Student: How does a binder grip a sheet of aromatic and aliphatic side chains that also has lysines among them and a loop offering hydrogen bonds at its edge? That is the site on our target, a pyridine nucleotide-disulphide oxidoreductase dimerisation domain-containing protein from Alphaproteobacteria.

The target is: MRKKKKFNYYNIPTAVFSYPNYAFVGFSEHEAKKKFTQVEVFKSTFTPLKYSMSKIKSKVFIKLIVSGKQQKIRGIHYIGENAAEIIQGFSVAVVNGLTKKQLDRTLGIHPTSAEEIVTLKNKQY

The starting nanobody is: EVQLVESGGGVVQPGGSLRLSCVASRILADSPFIAWYRQTPGNQRDWLATIFDWGVTFYADSVKGRFTVSRDNAKNTVYLQMNSLRPEDTALYYCRDNGEGYWGQGTLVTVSS

Predicted complex (target, then binder):
């Protein structure tokens, strides 16, 4: 059973091969706030572990957008190395309507940059 | 379809400043990022700077410290403040919305004595 509505455009995982690398699936923060109630945004900025002891200033930025009382995932945005591959994997969560509680039950693969998506704790209203 | 209009180009002396504007045809806040590029004849477009909707910015090494990107979602506008301009900054400047392959006409910056 395939959905053929406009909603598929928001669920299309997208990579922008720009500098920096960027990928996302779902809504932007602003789009989500227009469409949904009780929108919460979780953000993290970090240096990948492989660069923590070096002069390389490569950083990762992650934004997770949820809505409603159940915190249904509405968007995931990733800036950093491997963004496209990471978002391709996590797009399944968005397309299938996972909640943050379900996402957070997922054990991260340590050490990876992508594990931060399942360990996000800081919220910005 | 988002259309972007660049403006603010002109002729300026070396060491001078210009502020470029990029006005979106739709609500800018629905665009997760906007990037600035420049192009000289016969060359591919070079990336300069990117600003994301949560305020994070990135710069090419060639312009870091001289150029500043900012966005004003209420005015549907992204700015590129260019300081300490050099003759090699002479180019056609473009802004681009994320995920779309659309290019506008650009705005010309000429840095000469």
């Amino acid at each position: 059973m395939r959905k053929k509505k406009k909603f598929n455009y928001y669920n299309i995982p997208t990579a922008v091969f720009s500098y920096p690398n960027y990928a996302f699936v779902g809504f932007s923060e602003h789009e989500a706030k227009k469409k949904f109630t009780q929108v919460e945004v979780f953000k993290s900025t970090f240096t990948p572990l492989k660069y923590s002891m070096s002069k390389i200033k490569s950083k990762v930025f992650i934004k997770l957008i949820v809505s409603g009382k159940q915190q249904k995932i509405r968007g995931i945005h990733y800036i950093g190395e491997n963004a496209a591959e990471i978002i391709q994997g996590f797009s399944v969560a968005v397309v299938n309507g996972l909640t943050k509680k379900q996402l957070d039950r997922t054990l991260g693969i340590h050490p990876t940059s992508a594990e931060e998506i399942v360990t996000l704790k800081n919220k910005q209203y | 379809e988002v259309q972007l209009v660049e403006s603010g180009g002109g002729v300026v002396q070396p060491g001078g400043s210009l502020r470029l504007s990029c006005v979106a045809s739709r609500i800018l806040a629905d665009s997760p990022f906007i990037a600035w590029y420049r192009q000289t004849p016969g060359n591919q477009r070079d990336w300069l700077a990117t600003i994301f909707d949560w305020g994070v910015t990135f710069y090419a090494d060639s312009v870091k410290g001289r150029f500043t990107v900012s966005r004003d979602n209420a005015k549907n506008t992204v700015y590129l403040q260019m300081n300490s301009l050099r003759p090699e900054d002479t180019a056609l400047y473009y802004c681009r919305d994320n995920g779309e392959g659309y290019w506008g006409q650009g705005t010309l910056v000429t840095v000469s004595s």

Tutor: It has to cover nonpolar surface while giving polar groups partners. Every structure and binding effect here is computed, not measured. Numbering runs sequentially along each chain rather than by an antibody scheme.

Initially, the binder's CDR2 covers the target's Pro20, Phe61 and Ile79, while CDR1 reaches Val16, Tyr22 and His30. Binder Trp47 and Thr50 hydrogen-bond to the backbone of target Tyr19. Each candidate is compared with the parent sequence, the best design so far.

Student: What happens with W54F and F58L in CDR2?

Tutor: Predicted binding is weaker. In the parent sequence, both rings touch target Phe61 and Ile79. Smaller side chains may cover them less well, but the candidate has no reliable pose to confirm that.

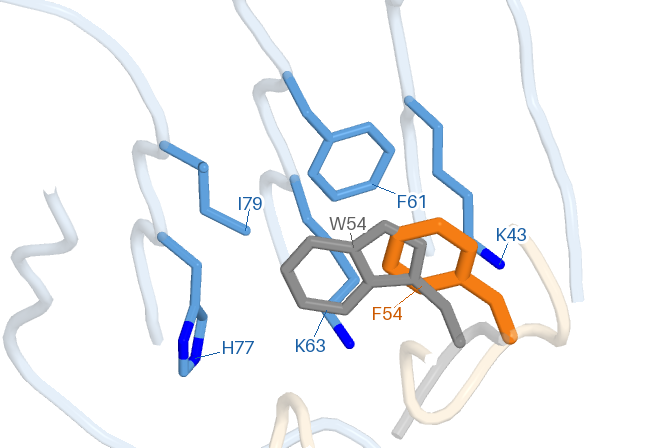
W54F near target Phe61, Lys63 and Ile79, with the old side chain gray, the new one orange and target residues blue. In every panel, a dashed line is a polar contact in that particular model; the text counts only contacts that most of the models share.

Student: And F33Q in CDR1 with G99Y in CDR3?

Tutor: The predicted effect is positive, and both changes carry forward. Gln33 gives up the phenylalanine's contact with target Val16, keeps Tyr22 and hydrogen-bonds to Ser18. Tyr99 reaches target Phe24, where glycine had no steady partner, and binder Asn98 picks up Val16. Either change could supply the gain.

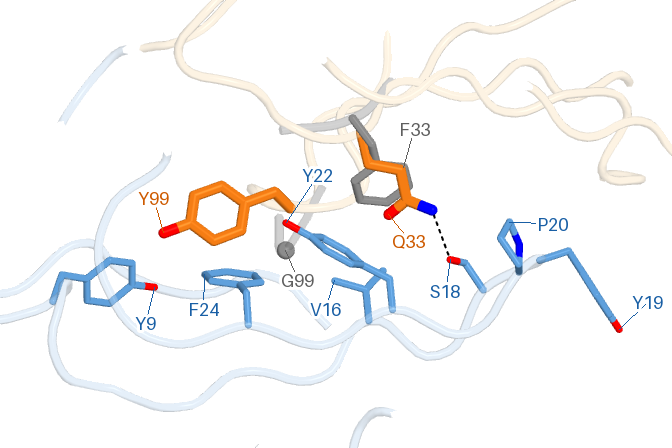
F33Q and G99Y beside target Val16, Ser18, Tyr22 and Phe24.

Student: What about D30W in CDR1 with E100R in CDR3?

Tutor: Predicted affinity is about the same, so the parent sequence stays. Asp30 hydrogen-bonds to target His30 and forms a salt bridge with Lys34, but sits near the negative Glu31. Tryptophan only grazes His30, so lost attraction and relieved repulsion may cancel. Neither residue at binder position 100 makes steady contact.

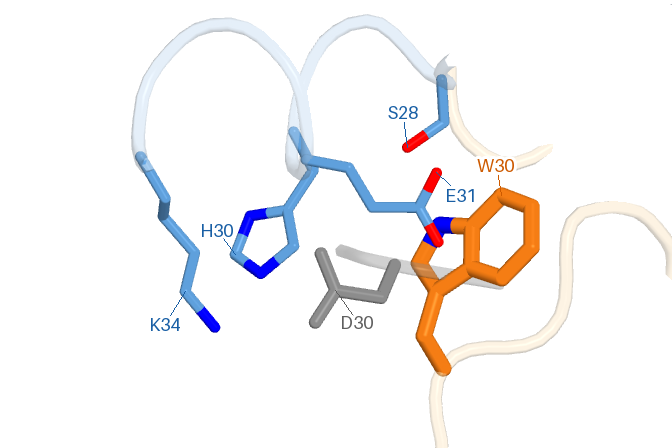
D30W near target His30, Glu31 and Lys34.

Student: Suppose D30W comes with N98I in CDR3 instead?

Tutor: That candidate is predicted to bind more weakly. It removes Asp30's polar group and replaces the asparagine lying against target Val16. Its placement is uncertain, so contacts cannot explain the loss.

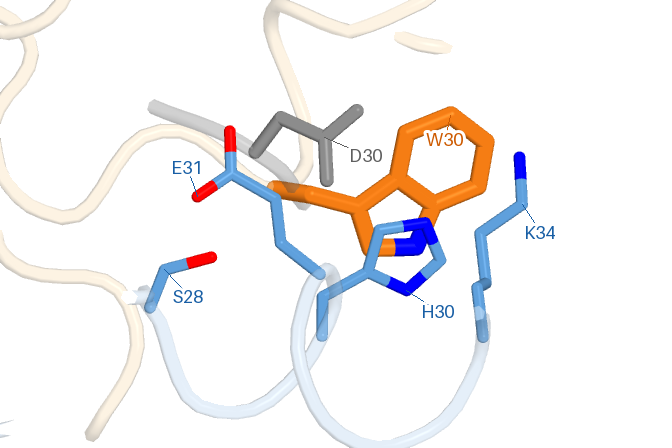
D30W with target Ser28, His30, Glu31 and Lys34.

Student: How do D53E and F58L fare?

Tutor: Predicted binding is far weaker, with no dependable pose. In the parent sequence, Asp53 forms a salt bridge with target Lys63, and Phe58 lies against target Pro20, Phe61 and Ile79. Glutamate keeps the charge, but its extra length may spoil the geometry; leucine could also contribute.

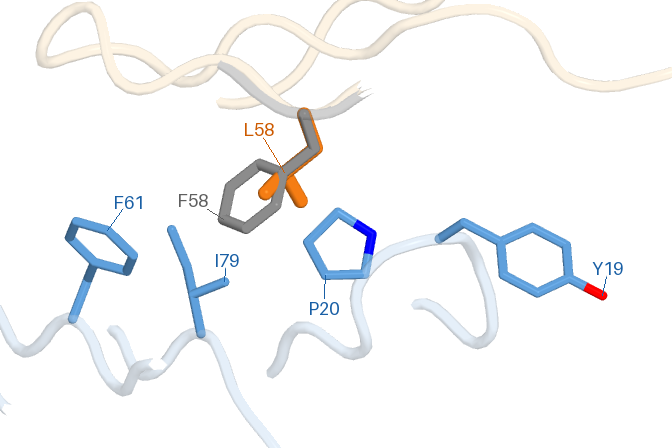
F58L laid onto the parent sequence's pose, near target Pro20, Phe61 and Ile79.

Student: What do T50W and V56W do in CDR2?

Tutor: The pair is computed to be unfavorable. Thr50 bonds to the target's Tyr19 backbone and touches Pro20, while Val56 meets target Phe61. Two indoles may be hard to fit there, though the modelled complex is too uncertain to tell.

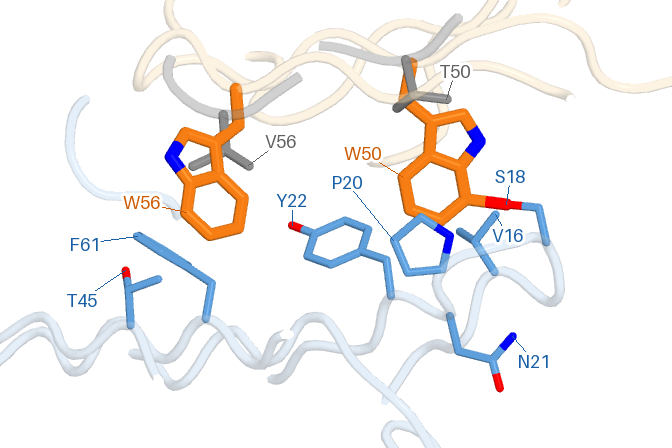
T50W and V56W among target Pro20, Tyr22 and Phe61.

Student: And Q33S with N98Q?

Tutor: Predicted affinity is essentially unchanged. The shorter Ser33 loses target Ser18 and Tyr22, while the longer Gln98 moves from target Val16 to Ser18 and bonds to the Tyr19 backbone. The pose shifts, trading contacts at target His30 for others at Lys59, and these exchanges seem to balance.

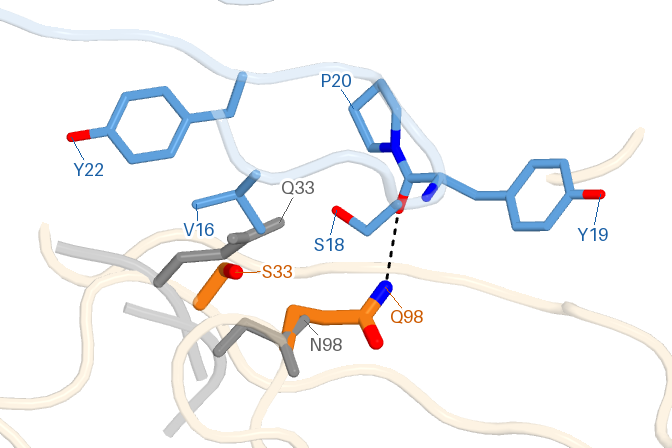
Q33S and N98Q near target Ser18, Tyr19 and Tyr22.

Student: What about V56P with E100R?

Tutor: This candidate is predicted to bind more tightly and becomes the parent sequence. Pro56 keeps valine's contact with target Phe61, and Arg100 just brushes target Glu31. Binder Trp54 gains target Lys43, though Gln33 loses its hydrogen bond. Proline may stiffen CDR2, or arginine may suit the nearby negative charge; the effects aren't separated.

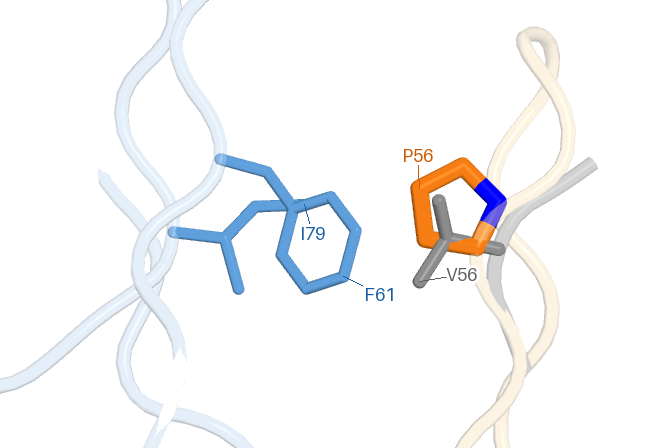
V56P beside target Phe61 and Ile79.

Student: What comes of I27Y and Q33K, both in CDR1?

Tutor: Predicted affinity is lower. Tyr27 loses isoleucine's faint contact with target His30. Lys33 adds hydrogen bonds to target Ser18 and the Pro20 backbone, but binder Trp47 and Thr50 lose theirs to Tyr19. The new bonds may displace more valuable ones.

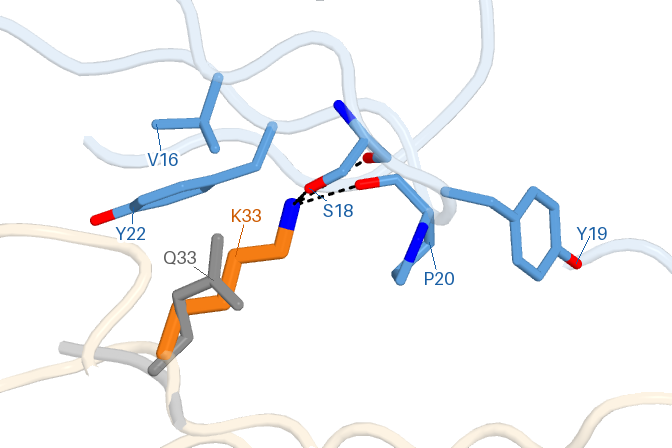
Q33K among target Ser18, Tyr19, Pro20 and Tyr22.

Student: And two aspartates, F58D and N98D?

Tutor: The predicted effect is roughly neutral, so neither is kept. Asp58 retains target Pro20 but loses Phe61 and Ile79, and Asp98 moves from target Val16 to Ser18. In a shifted pose, binder Gln33 and Tyr99 reach Val16 and Gln33 regains its Ser18 bond, perhaps compensating for the missing ring.

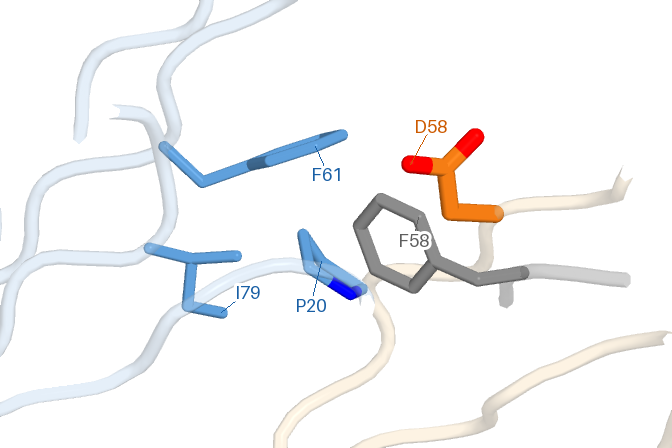
F58D near target Pro20, Phe61 and Ile79.

Student: How about F52Y with D53E in CDR2?

Tutor: It is computed to be strongly unfavorable, and no trustworthy pose emerges. Phe52 normally nestles among target Pro20, Tyr22 and Ile79, where an added hydroxyl might be costly to bury. Glutamate may again disturb the pairing with target Lys63.

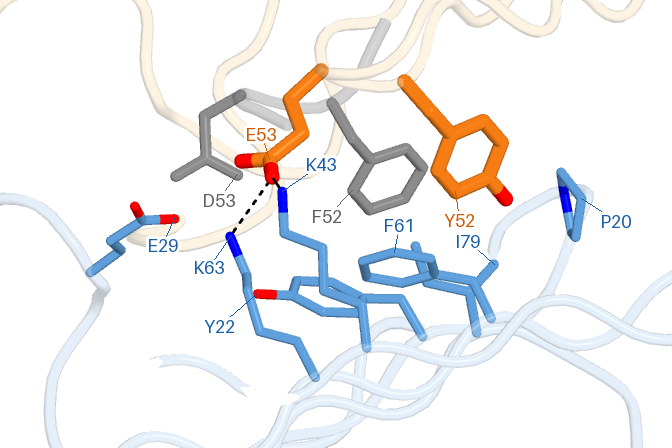
F52Y and D53E with target Pro20, Tyr22, Lys63 and Ile79.

Student: What happens with T50R and Y99H?

Tutor: Predicted binding is much weaker. Arg50 keeps threonine's contacts and adds a bond to target Ser18, and His99 still meets target Phe24. However, binder Trp47 loses its backbone bond to Tyr19, and Gln33 leaves target Tyr22. Bulk at position 50 may unsettle the fit around that target loop.

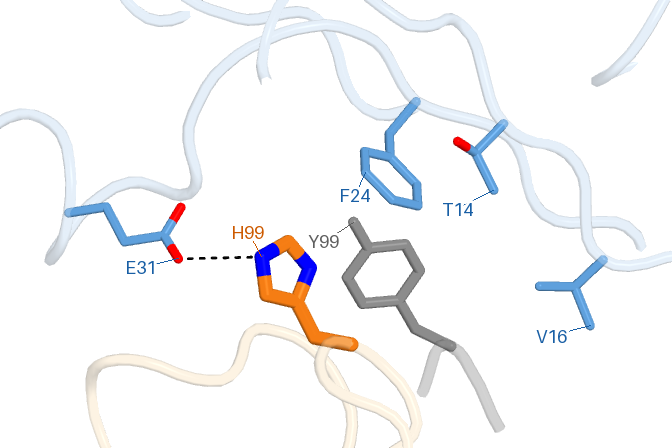
Y99H near target Val16 and Phe24.

Student: And P32I in CDR1 with Y99V?

Tutor: Predicted affinity is higher, giving a new parent sequence. Pro32 hardly reaches target Tyr22, whereas Ile32 rests against Tyr22, Phe24 and Ser28. Val99 keeps the Phe24 contact, while binder Gln33 loses Tyr22. Better nonpolar coverage of those rings is a plausible reason, though neither change is isolated.

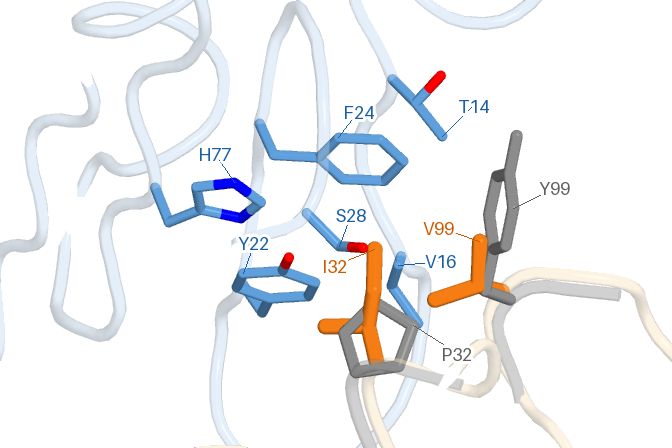
P32I and Y99V beside target Tyr22, Phe24 and Ser28.

Student: What about D53T with N98D?

Tutor: The predicted effect is strongly negative. Thr53 loses the salt bridge to target Lys63 and finds no steady partner. Asp98 touches target Ser18 without the hydrogen bond that Asn98 now makes. Since N98D also appears in a neutral pair, the lost bridge is the likelier cause.

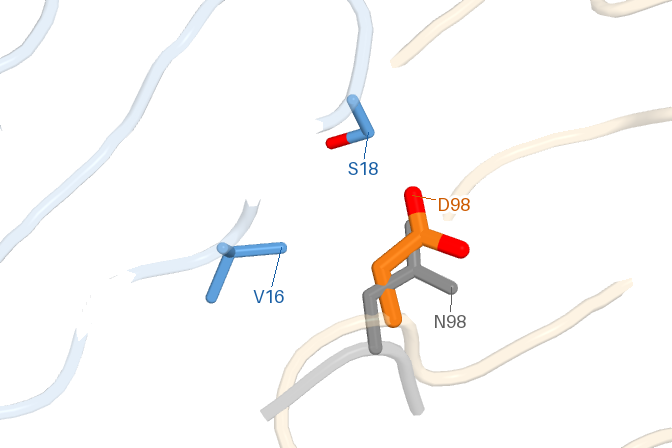
N98D near target Val16 and Ser18.

Student: What does D30W do alone?

Tutor: Predicted binding is stronger, and the change is kept. Trp30 lies against target His30, replacing aspartate's hydrogen bond and removing the like charge near Glu31, while binder Ala29 leaves His30. In this parent sequence Asp30 already lacks its salt bridge to target Lys34, so replacing it may cost less than before.

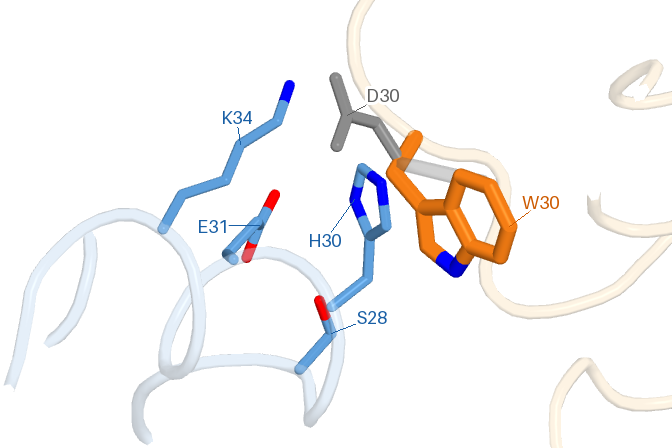
D30W beside target Ser28, His30 and Glu31.

Student: And F52V with P56Y?

Tutor: That candidate is predicted to bind far more weakly. Val52 keeps target Tyr22 and Ile79 but loses Pro20. Tyr56 keeps target Phe61 and bonds to Thr45 but loses Ile79, and binder Asn98 leaves target Ser18. The added hydrogen bond apparently cannot repay the lost nonpolar fit.

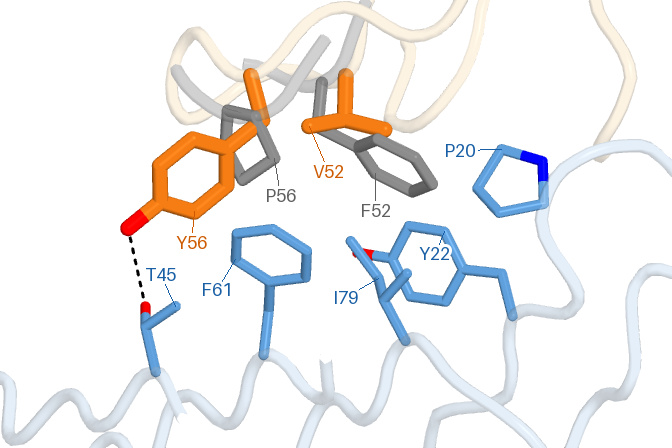
F52V and P56Y among target Pro20, Thr45, Phe61 and Ile79.

Student: Which design is best overall?

Tutor: The one carrying D30W, P32I, F33Q, V56P, G99V and E100R. Its predicted affinity is far higher than the starting nanobody's, and its interface is modelled with confidence.

Its sequence is: EVQLVESGGGVVQPGGSLRLSCVASRILAWSIQIAWYRQTPGNQRDWLATIFDWGPTFYADSVKGRFTVSRDNAKNTVYLQMNSLRPEDTALYYCRDNVRGYWGQGTLVTVSS

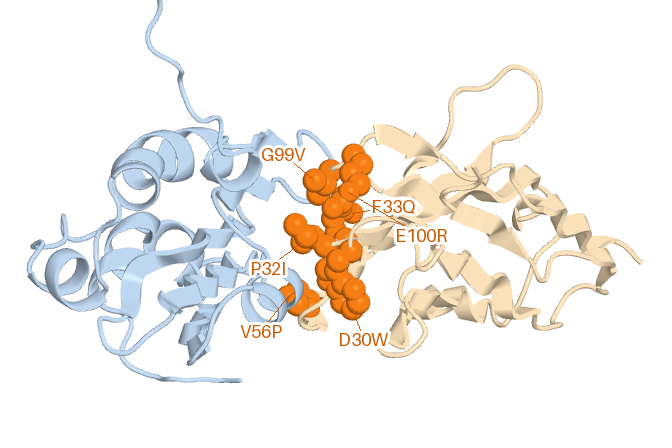
The final complex, with the target pale blue, the binder pale orange and side chains that differ from the start as orange spheres.

Student: So what does this target want from a binder?

Tutor: The predictions favor a nonpolar CDR2 core, with Phe52, Pro56 and Phe58 covering target Pro20, Tyr22, Phe61 and Ile79, and Trp54 lying along target Lys43, Lys63 and His77. They also favor precise polar anchors: Asp53 paired with target Lys63, and Trp47 and a small Thr50 bonded to the target's Tyr19 backbone. Nearby, the branched Ile32 and Val99 suit target Tyr22 and Phe24, and in that setting Trp30 suits target His30.

They disfavor candidates that replace Asp53 or Phe52, enlarge Thr50, or gain hydrogen bonds at the expense of those to the target's Tyr19 backbone. Those warnings all come from paired changes, so the blame on any single residue remains an inference.